Designing an antibody Fv against Bacillus anthracis pXO2-82

The target is the uncharacterized protein pXO2-82/BXB0112/GBAA_pXO2_0112 from Bacillus anthracis. The site of interest is made mostly of loops and strands, with a little helix, and mixes aromatic and aliphatic side chains with polar and charged ones.

Target sequence: MSQNNFYMVEHVDQVKNEVHLSKYLFNKQVIVKVSEKEAAAYAEFMNGAVEHDSIPFVKYDEERGLICE

The starting binder, an antibody Fv of 237 residues: VH: QVQLQQSGPRLVRPSQTLSLTCAISGDSVSNEDIVWSWIRQSPSRGLEWLGRTLFDGEPYNDYAVSVKSRITVNPDTSRNQFTLQLNSVTPEDTALYYCARSEVDFDRPTLGGADYWGQGTLVTVSS VL: QSALTQPASVSGSPGQSITISCTGTSSDVGRLLGVNWYQQHPDKAPKVLLYEAFKRASGVSSRFSGSKSGNTASLTISGLQAEDQADYHCSSLLRNFLTVFGGGTKLTVL

Modelled complex:
């Protein structure tokens, strides 16, 4: 149960509807295609993390290629 | 019970490669819940984290920006050790070098403190 | 230079409490993630005192406690003793998960 599924949201591209993720401690980057609604929601999540000076972590299912939180 | 035993030369000439080894007992270099790090200390720069290796079926490494172009950290599962190679050294690389062990919790993305340290190796870089 | 700022020195008398701060100095640090505190006596390797800002490592006295507010973490030593005279270092993760150390603080017990 050592699988690391935590990623940081680095950037949300609302034009391309992409969420750019960095895998915690593994120096790995992933780009996830999402819906327009999801992109807006993740952009707001990231802005909230910046406002509160925190790290916007999400869980990412590597097998399904989907954000799980 | 975890012990880290360092070995390697204490004198290295400029432009050569500094190589140090950290032998592990009481744990495994391939333990997927552990990060193995190299840290150095000098009077002018204090403690300076250099890099780490994390094993998850294969090694995953990260390095400090200041040394990224010159450093390699390699786990060796057959000998239960990990190494530091720092290329093209200059006198500014003169320091006390430590290896260290830290726990990782992947259910909450945290990196624990370095709970075990090697004994330290003072490396002098000079002609 | 260091992304984490510590006072160069602090002092106190036996029995007093003292506090050592560790402050992030750039946006790359953000909130301090995984703040660790180390004690280092002369000619010895650092010894972890606290991890995750608040948690004491095994065998560490309850006289050592930690706190964190915004981009500043603090180590408090209560009931100061002569053997607490040492260097104290903080470390944290940057946003890209690389580790940084503070510059260190020399504690003198008078």
């Amino acid at each position: 149960m050592s699988q690391n599924n935590f990623y940081m949201v680095e950037h949300v591209d609302q034009v391309k509807n992409e969420v750019h993720l960095s895998k915690y401690l593994f120096n790995k980057q992933v780009i996830v295609k999402v819906s327009e609604k999801e992109a807006a929601a993740y952009a707001e999540f990231m802005n909230g993390a910046v406002e509160h000076d925190s790290i916007p972590f999400v869980k990412y299912d590597e097998e399904r290629g989907l954000i799980c939180e | 019970q975890v012990q880290l035993q360092q070995s390697g030369p204490r004198l290295v000439r400029p432009s050569q490669t500094l190589s140090l080894t950290c032998a592990i007992s009481g744990d495994s270099v391939s333990n997927e819940d552990i990060v193995w790090s190299w840290i150095r200390q000098s009077p002018s720069r204090g403690l300076e984290w250099l890099g780490r290796t994390l094993f998850d079926g294969e090694p995953y490494n990260d390095y400090a920006v200041s040394v990224k172009s010159r450093i390699t950290v390699n786990p060796d599962t057959s000998r239960n050790q990990f190494t530091l190679q720092l290329n093209s050294v200059t006198p500014e690389d003169t320091a006390l070098y430590y290896c260290a062990r830290s726990e990782v919790d992947f259910d909450r993305p945290t990196l624990g403190g370095a709970d075990y340290w090697g004994q330290g190796t003072l490396v002098t870089v000079s002609s | 230079q260091s992304a984490l700022t510590q006072p160069a020195s602090v002092s106190g008398s036996p029995g007093q409490s003292i506090t050592i701060s560790c402050t992030g100095t750039s946006s790359d640090v953000g909130r301090l993630l995984g703040v660790n505190w180390y004690q280092q006596h002369p000619d010895k390797a650092p010894k972890v005192l606290l991890y995750e800002a608040f948690k004491r490592a095994s065998g560490v006295s309850s006289r050592f406690s930690g706190s964190k507010s915004g981009n500043t973490a603090s180590l408090t030593i209560s009931g100061l003793q002569a053997e607490d005279q040492a260097d104290y270092h903080c470390s944290s993760l940057l946003r890209n998960f690389l580790t940084v150390f503070g510059g260190g603080t020399k504690l003198t017990v008078l």

Numbering runs sequentially along each chain and follows no antibody scheme. Binder residues are marked VH or VL, and all others belong to the target. Every structure and binding outcome here comes from prediction, with nothing measured. Each mutant is made from the best design so far, the incumbent, and compared with it. The first incumbent is the starting Fv, which cannot be placed reliably on the target.

1. VL R95S is flagged as probably lowering predicted affinity. The swap replaces a long, positive side chain in CDR-L3 with a small hydroxyl-bearing one. Neither version has a dependable binding mode, so contacts cannot explain the result, and the starting design stays.

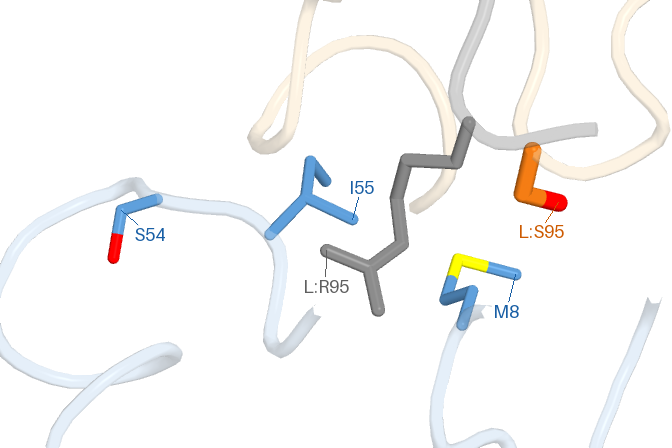
VL R95S is shown with target Met8, Ser54 and Ile55, with the old side chain gray, the new one orange and target residues blue. These views use one predicted model apiece and draw its polar contacts as dashes; the text follows the consensus of the predictions, so the two can differ.

2. Computationally, the binder carrying VH L54I/E103S/D107E binds comparably to the incumbent. The swaps move a branch point in CDR-H2, remove one CDR-H3 acid and lengthen another. Placement on the target remains uncertain, and the set is dropped.

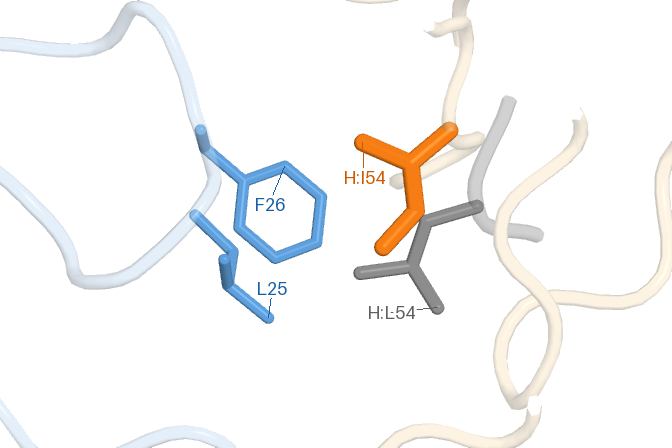
VH L54I is shown with target Leu25 and Phe26.

3. The VL G34F mutant shows essentially unchanged predicted binding. CDR-L1 gains an aromatic ring where it had no side chain, but this alone does not settle the Fv on the target. The incumbent stands.

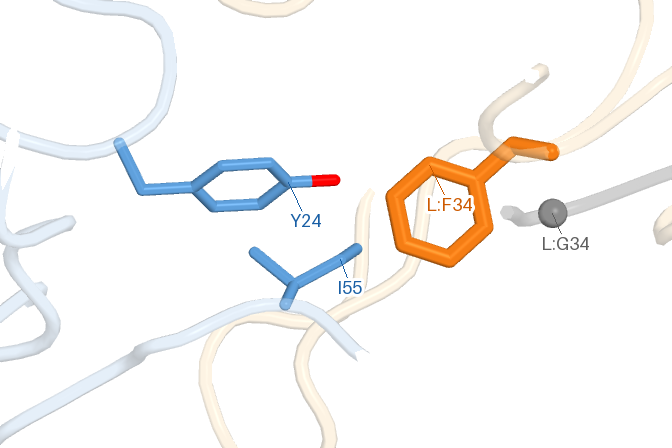
VL G34F is shown with target Tyr24 and Ile55.

4. Applied to the incumbent, VH E32H is predicted to be binding-neutral. A CDR-H1 carboxylate becomes a polar, largely uncharged ring. There is still no trustworthy interface to inspect, and the swap is not kept.

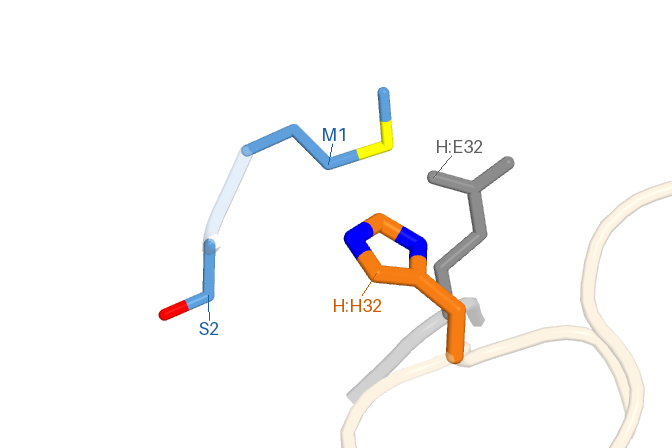
VH E32H is shown with target Met1 and Ser2.

5. Should VH F55W/D107A and VL R95S be made, recognition of the target is expected to deteriorate. The mutant enlarges a CDR-H2 ring and removes a charge from each CDR3. With no reliable geometry before or after, the loss goes unexplained, and the starting design remains.

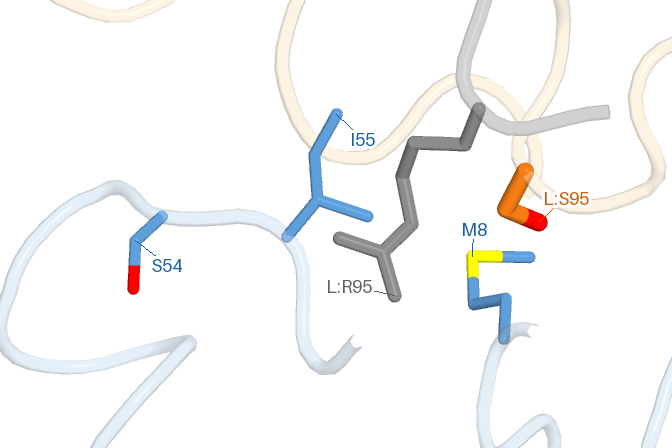
VL R95S is shown with target Met8, Ser54 and Ile55.

6. When VH E32F and VL G34F/R95S are applied, modelled binding strengthens. A defined interface appears: VL Phe34 lies against target Tyr24 and Ile55, VL Ser95 meets Met8, and VH Phe32 grazes Ser2 and Phe26. Adding rings and removing charges plausibly suits this rather hydrophobic surface. Yet neither VL swap helps the starting design alone, and VH E32F is not isolated, so the credit belongs to the combination. All three swaps enter the new incumbent.

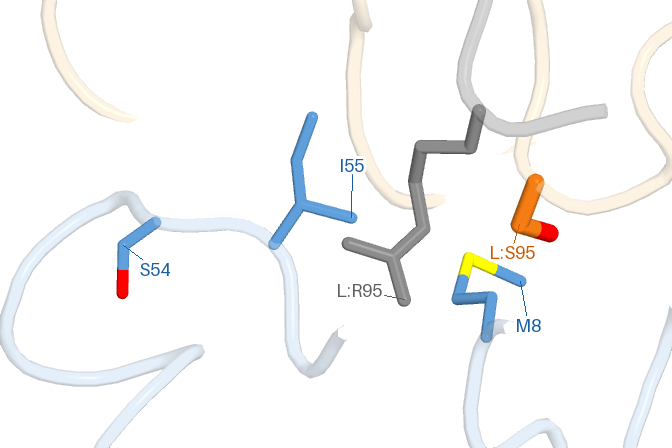
VL R95S is shown with target Met8, Ser54 and Ile55.

7. For VL R31E, predicted affinity is flat. VL Arg31 in CDR-L1 rests on target Val50 and hydrogen-bonds to the Ser54 backbone, whereas glutamate only brushes both. Elsewhere some VH packing is lost, but VH Phe32 reaches Gln3 and VH Arg52 engages Leu25, hydrogen-bonding to its backbone. These gains may offset the losses. The swap is not kept.

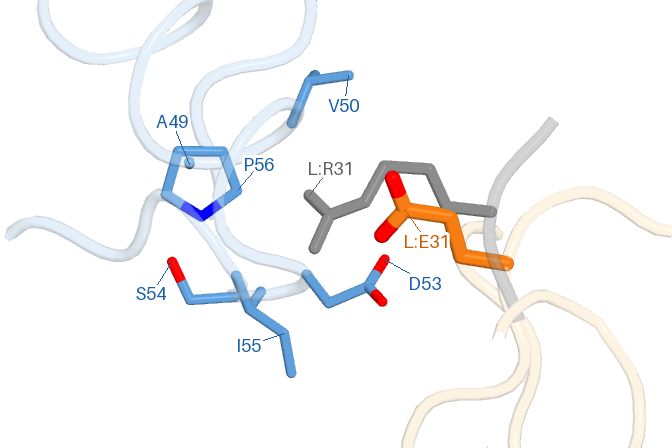
VL R31E is shown with target residues including Val50, Asp53 and Ser54.

8. The binder carrying VH N61Q/P109Y and VL F97V is computed to bind less well than the incumbent. Beforehand, VH Pro109 in CDR-H3 nestles against target Phe6, Tyr24 and Phe57, while VL Phe97 in CDR-L3 covers Met8, Ser22, Lys23 and Tyr24. VH Asn61 only skims Asn27. The mutant has no dependable placement and is dropped. Crowding the aromatic patch or shrinking the VL ring to valine could each be responsible.

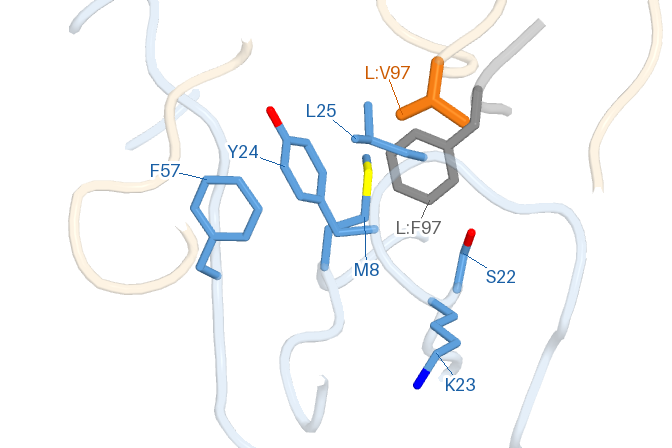
VL F97V is shown with target residues including Met8, Ser22, Lys23 and Tyr24.

9. The VH T110H mutant shows about the same predicted binding. Both residues at this CDR-H3 position hydrogen-bond to target Tyr24 through their own backbone, which probably explains why the side chain matters little. Nearby contacts reshuffle, with VL Phe97 trading Lys23 for Phe57. Threonine stays.

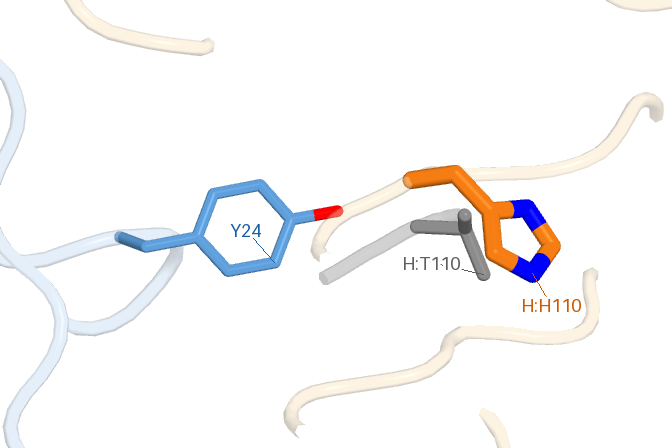
VH T110H is shown with target Tyr24.

10. Applied to the incumbent, VH Y60V is neutral for modelled binding. Valine leans on target Phe26 as tyrosine does, suggesting that a modest hydrophobic surface suffices at this CDR-H2 position. The incumbent is unchanged.

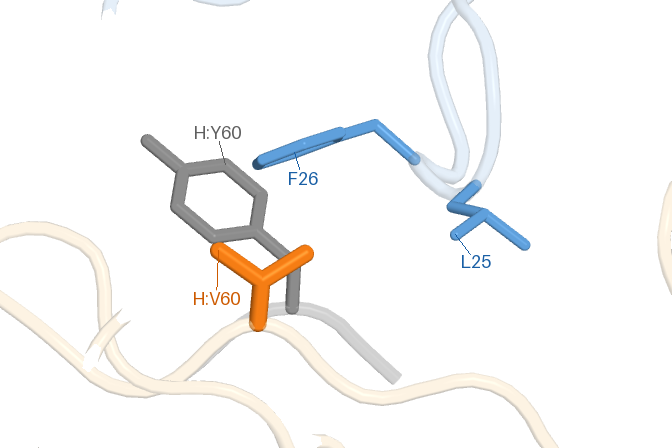
VH Y60V is shown with target Leu25 and Phe26.

11. Should VH N61Y be made, recognition is predicted to continue much as before. Asparagine and tyrosine alike make only glancing contact with target Asn27, so this CDR-H2 position seems peripheral. A new salt bridge between VH Asp56 and target Lys23, among other shifts, brings no net gain, and the swap is set aside.

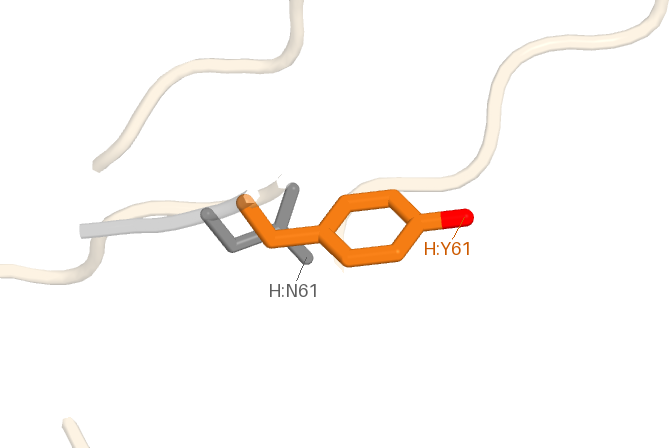
VH N61Y is shown with no target residue close enough to draw.

12. When VH D56W/D105L/F106S is applied, the hold on the target is expected to weaken. In the incumbent, VH Phe106 in CDR-H3 spans target Asn4, Tyr24 and Phe26, VH Asp56 abuts Phe26, and VH Asp105 scarcely reaches Tyr24. The mutant loses its defined binding mode and is discarded. Serine cannot supply a ring's packing surface, a plausible cause, though the other swaps may contribute.

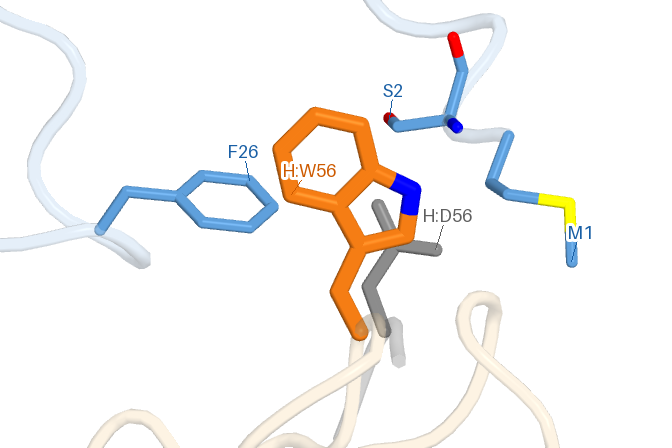
VH D56W is shown with target Met1, Ser2 and Phe26.

13. With VH R52S/N61Q and VL F97Y, predicted affinity is down. VH Arg52 and VH Asn61 lightly touch target Leu25 and Asn27, respectively, while VL Phe97 packs broadly around Met8 and Tyr24. After the swaps, placement becomes uncertain. The added hydroxyl may be hard to bury, or the arginine may support the binder's loops, but this mutant cannot separate the two. The incumbent stays.

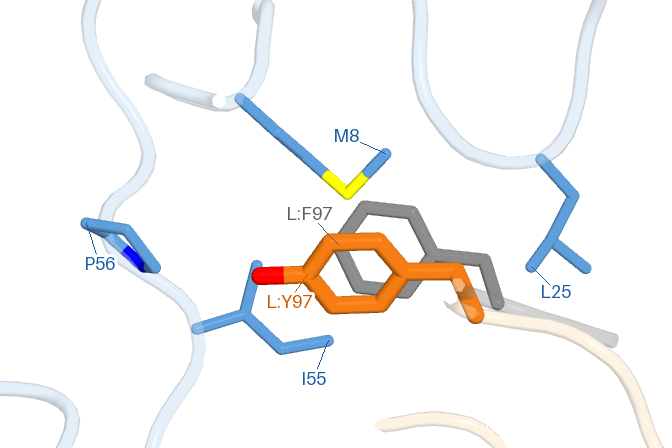
VL F97Y is shown with target Met8, Leu25, Ile55 and Pro56, with the old binder laid onto the new pose.

14. Computationally, the binder carrying VL L93F compares unfavorably with the incumbent. VL Leu93 in CDR-L3 sits against target Leu25, and with phenylalanine the Fv no longer docks convincingly. Since both side chains are hydrophobic, the likely problem is the ring's size and rigid shape. Leucine is retained.

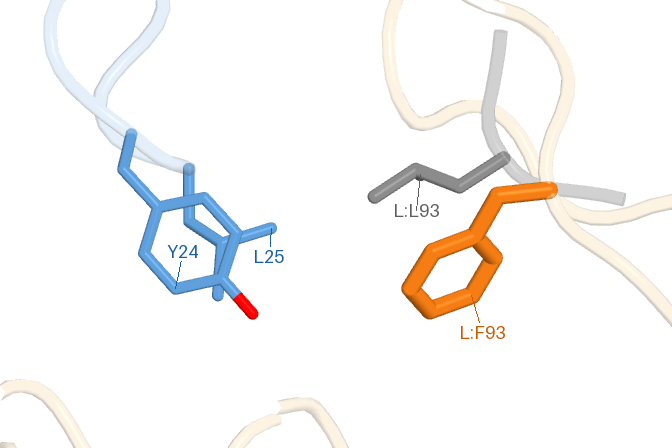
VL L93F is shown with target Tyr24 and Leu25.

15. The VH D56E/P109G/T110Y mutant shows no real change in predicted binding. The Fv shifts, and VH position 56 moves from target Phe26 to Asn4. VH Gly109 gives up proline's packing against the aromatic patch for a main-chain hydrogen bond with Ile55. VH Tyr110 makes no lasting contact, losing the bond to Tyr24, but VH Arg52 now bonds to that residue. This alternative arrangement seems to break even and is not adopted.

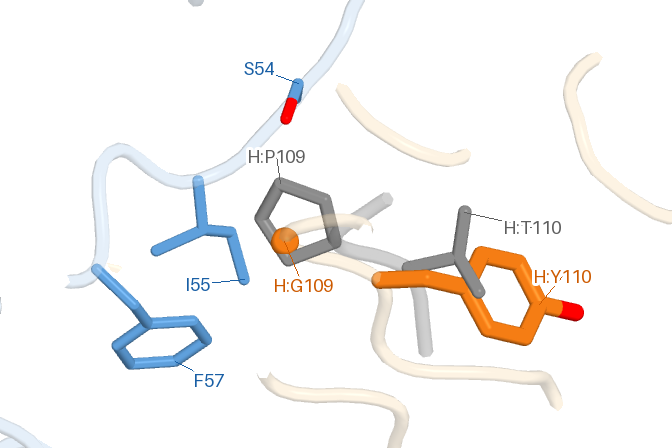
VH P109G/T110Y is shown with target Ser54, Ile55 and Phe57, with the old binder laid onto the new pose.

16. Applied to the incumbent, VH L54I strongly favors predicted binding. Leucine here in CDR-H2 contacts target Leu25 and Phe26, while isoleucine in this model contacts only Leu25. VL Leu93 gains Tyr24, and VH Val104 loses Leu25. These small changes do not explain so large a gain, although branching nearer the backbone may improve the fit or steady the loop. The same swap brings no gain in mutant 2, so its context appears to matter. It is carried forward.

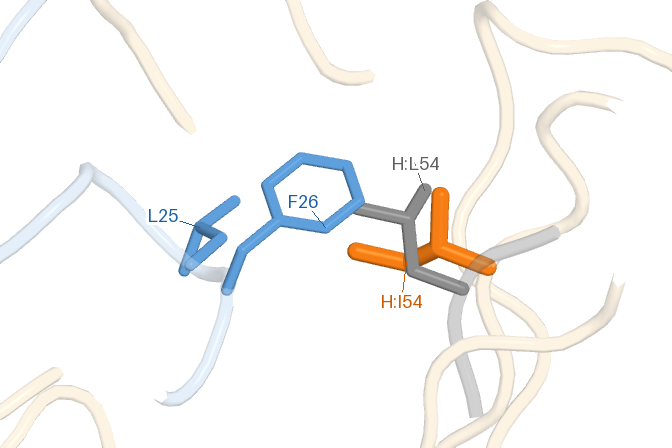
VH L54I is shown with target Leu25 and Phe26.

17. Should VH R52S and VL R31Q/S95L be made, recognition is predicted to deteriorate sharply. In the incumbent, VL Arg31 lies on target Val50, forms a salt bridge with Asp53 and hydrogen-bonds to the Ser54 backbone. VH Arg52 grazes Leu25, and VL Ser95 grazes Met8 and Glu10. No reliable interface survives, and the mutant is rejected. Losing the salt bridge may hurt, but VL R31E is tolerated in an earlier background, and VH R52S also appears in unfavorable mutant 13. No single swap can be blamed.

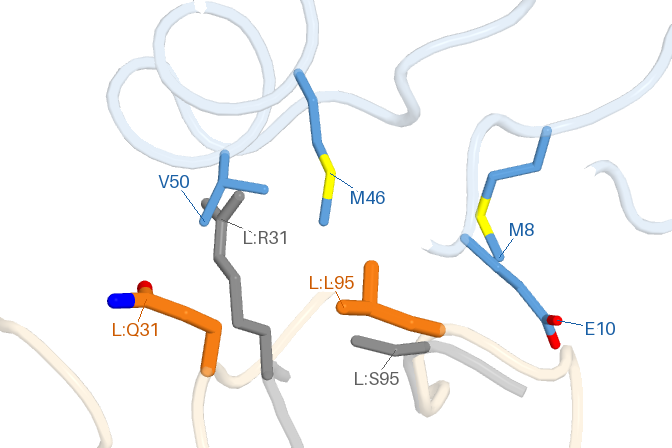
VL R31Q/S95L is shown with target Met8, Glu10, Met46 and Val50, with the old binder laid onto the new pose.

18. When VH G112H is applied, binding is expected to strengthen. Neither residue touches the target consistently, so direct contacts offer no explanation. Replacing a flexible glycine may restrain CDR-H3 near the residues that engage target Tyr24. This mutant becomes the incumbent.

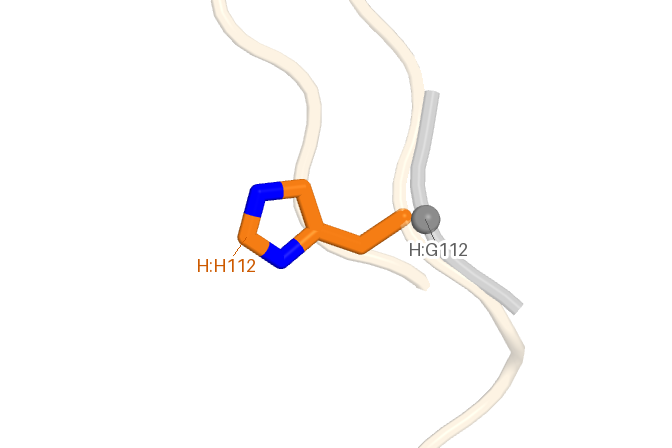
VH G112H is shown with no target residue close enough to draw.

19. VL S95R is flagged as lowering predicted affinity. Serine only brushes target Met8 and Glu10, whereas arginine packs against Met8 and hydrogen-bonds to the Glu10 backbone. The added contacts do not account for a loss, though ordering and partly desolvating arginine may cost more than they return. Any such cost seems to depend on the background, since serine is probably the poorer choice in the starting Fv. Here, serine stays.

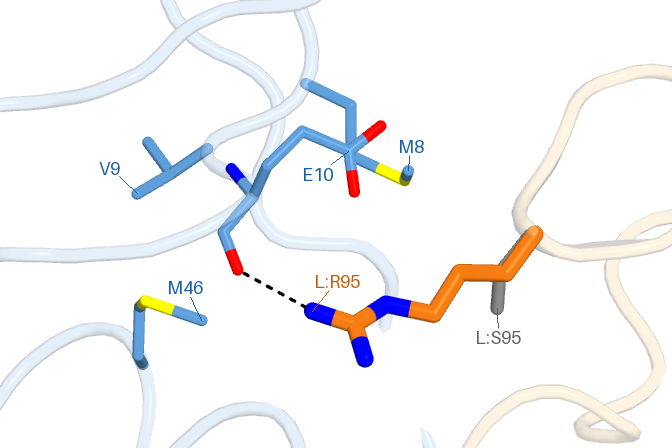
VL S95R is shown with target Met8, Val9, Glu10 and Met46.

The best design overall is mutant 18, which carries VH E32F/L54I/G112H and VL G34F/R95S. Its predicted binding is far better than that of the starting Fv, and its interface is modelled with moderate confidence.

Final sequence: VH: QVQLQQSGPRLVRPSQTLSLTCAISGDSVSNFDIVWSWIRQSPSRGLEWLGRTIFDGEPYNDYAVSVKSRITVNPDTSRNQFTLQLNSVTPEDTALYYCARSEVDFDRPTLHGADYWGQGTLVTVSS VL: QSALTQPASVSGSPGQSITISCTGTSSDVGRLLFVNWYQQHPDKAPKVLLYEAFKRASGVSSRFSGSKSGNTASLTISGLQAEDQADYHCSSLLSNFLTVFGGGTKLTVL

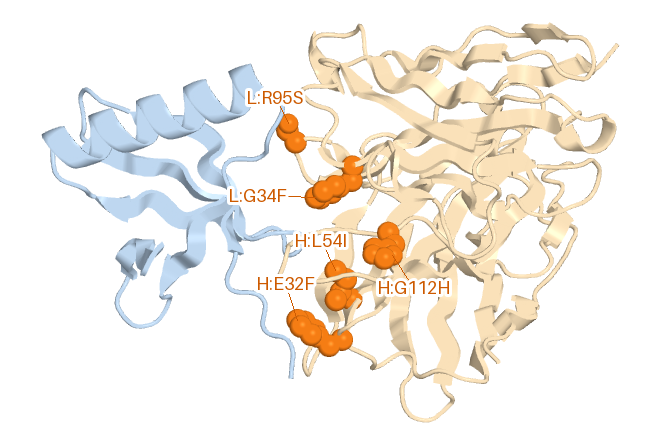
The final complex is shown with the target pale blue, the binder pale orange and side chains that differ from the start as orange spheres.

What does this target want from a binder? The predictions favor hydrophobic cover for its Tyr24, Leu25 and Phe26 loop. Aromatic rings come from VH Phe32, VH Phe106, VL Phe34 and VL Phe97, and aliphatic packing from VH Ile54 and VL Leu93. Shape appears to matter at those last two positions, where isoleucine is preferred to leucine and leucine to phenylalanine, respectively. VH Pro109 meets the aromatic patch of Phe6, Tyr24 and Phe57, while VH position 60 can cover Phe26 with either tyrosine or valine.

Polar contacts complete the modelled interface. The backbones of VH Thr110 and VH Leu111 hydrogen-bond to target Tyr24, and VH Asp33 bonds to Ser2. VL Arg31 and framework VL Lys68 pair with Asp53, although neither charge is shown to be essential. In this setting, the predictions also favor serine over arginine at VL position 95 and histidine over glycine at VH position 112.

The predictions argue against enlarging VL Leu93 to phenylalanine. They also advise caution in replacing VH Arg52, VH Phe106 or VL Phe97, though that evidence comes only from combined swaps. Overall, they favor closely fitting hydrophobic side chains around the target's loop, and they do not reward extra contacts for their own sake.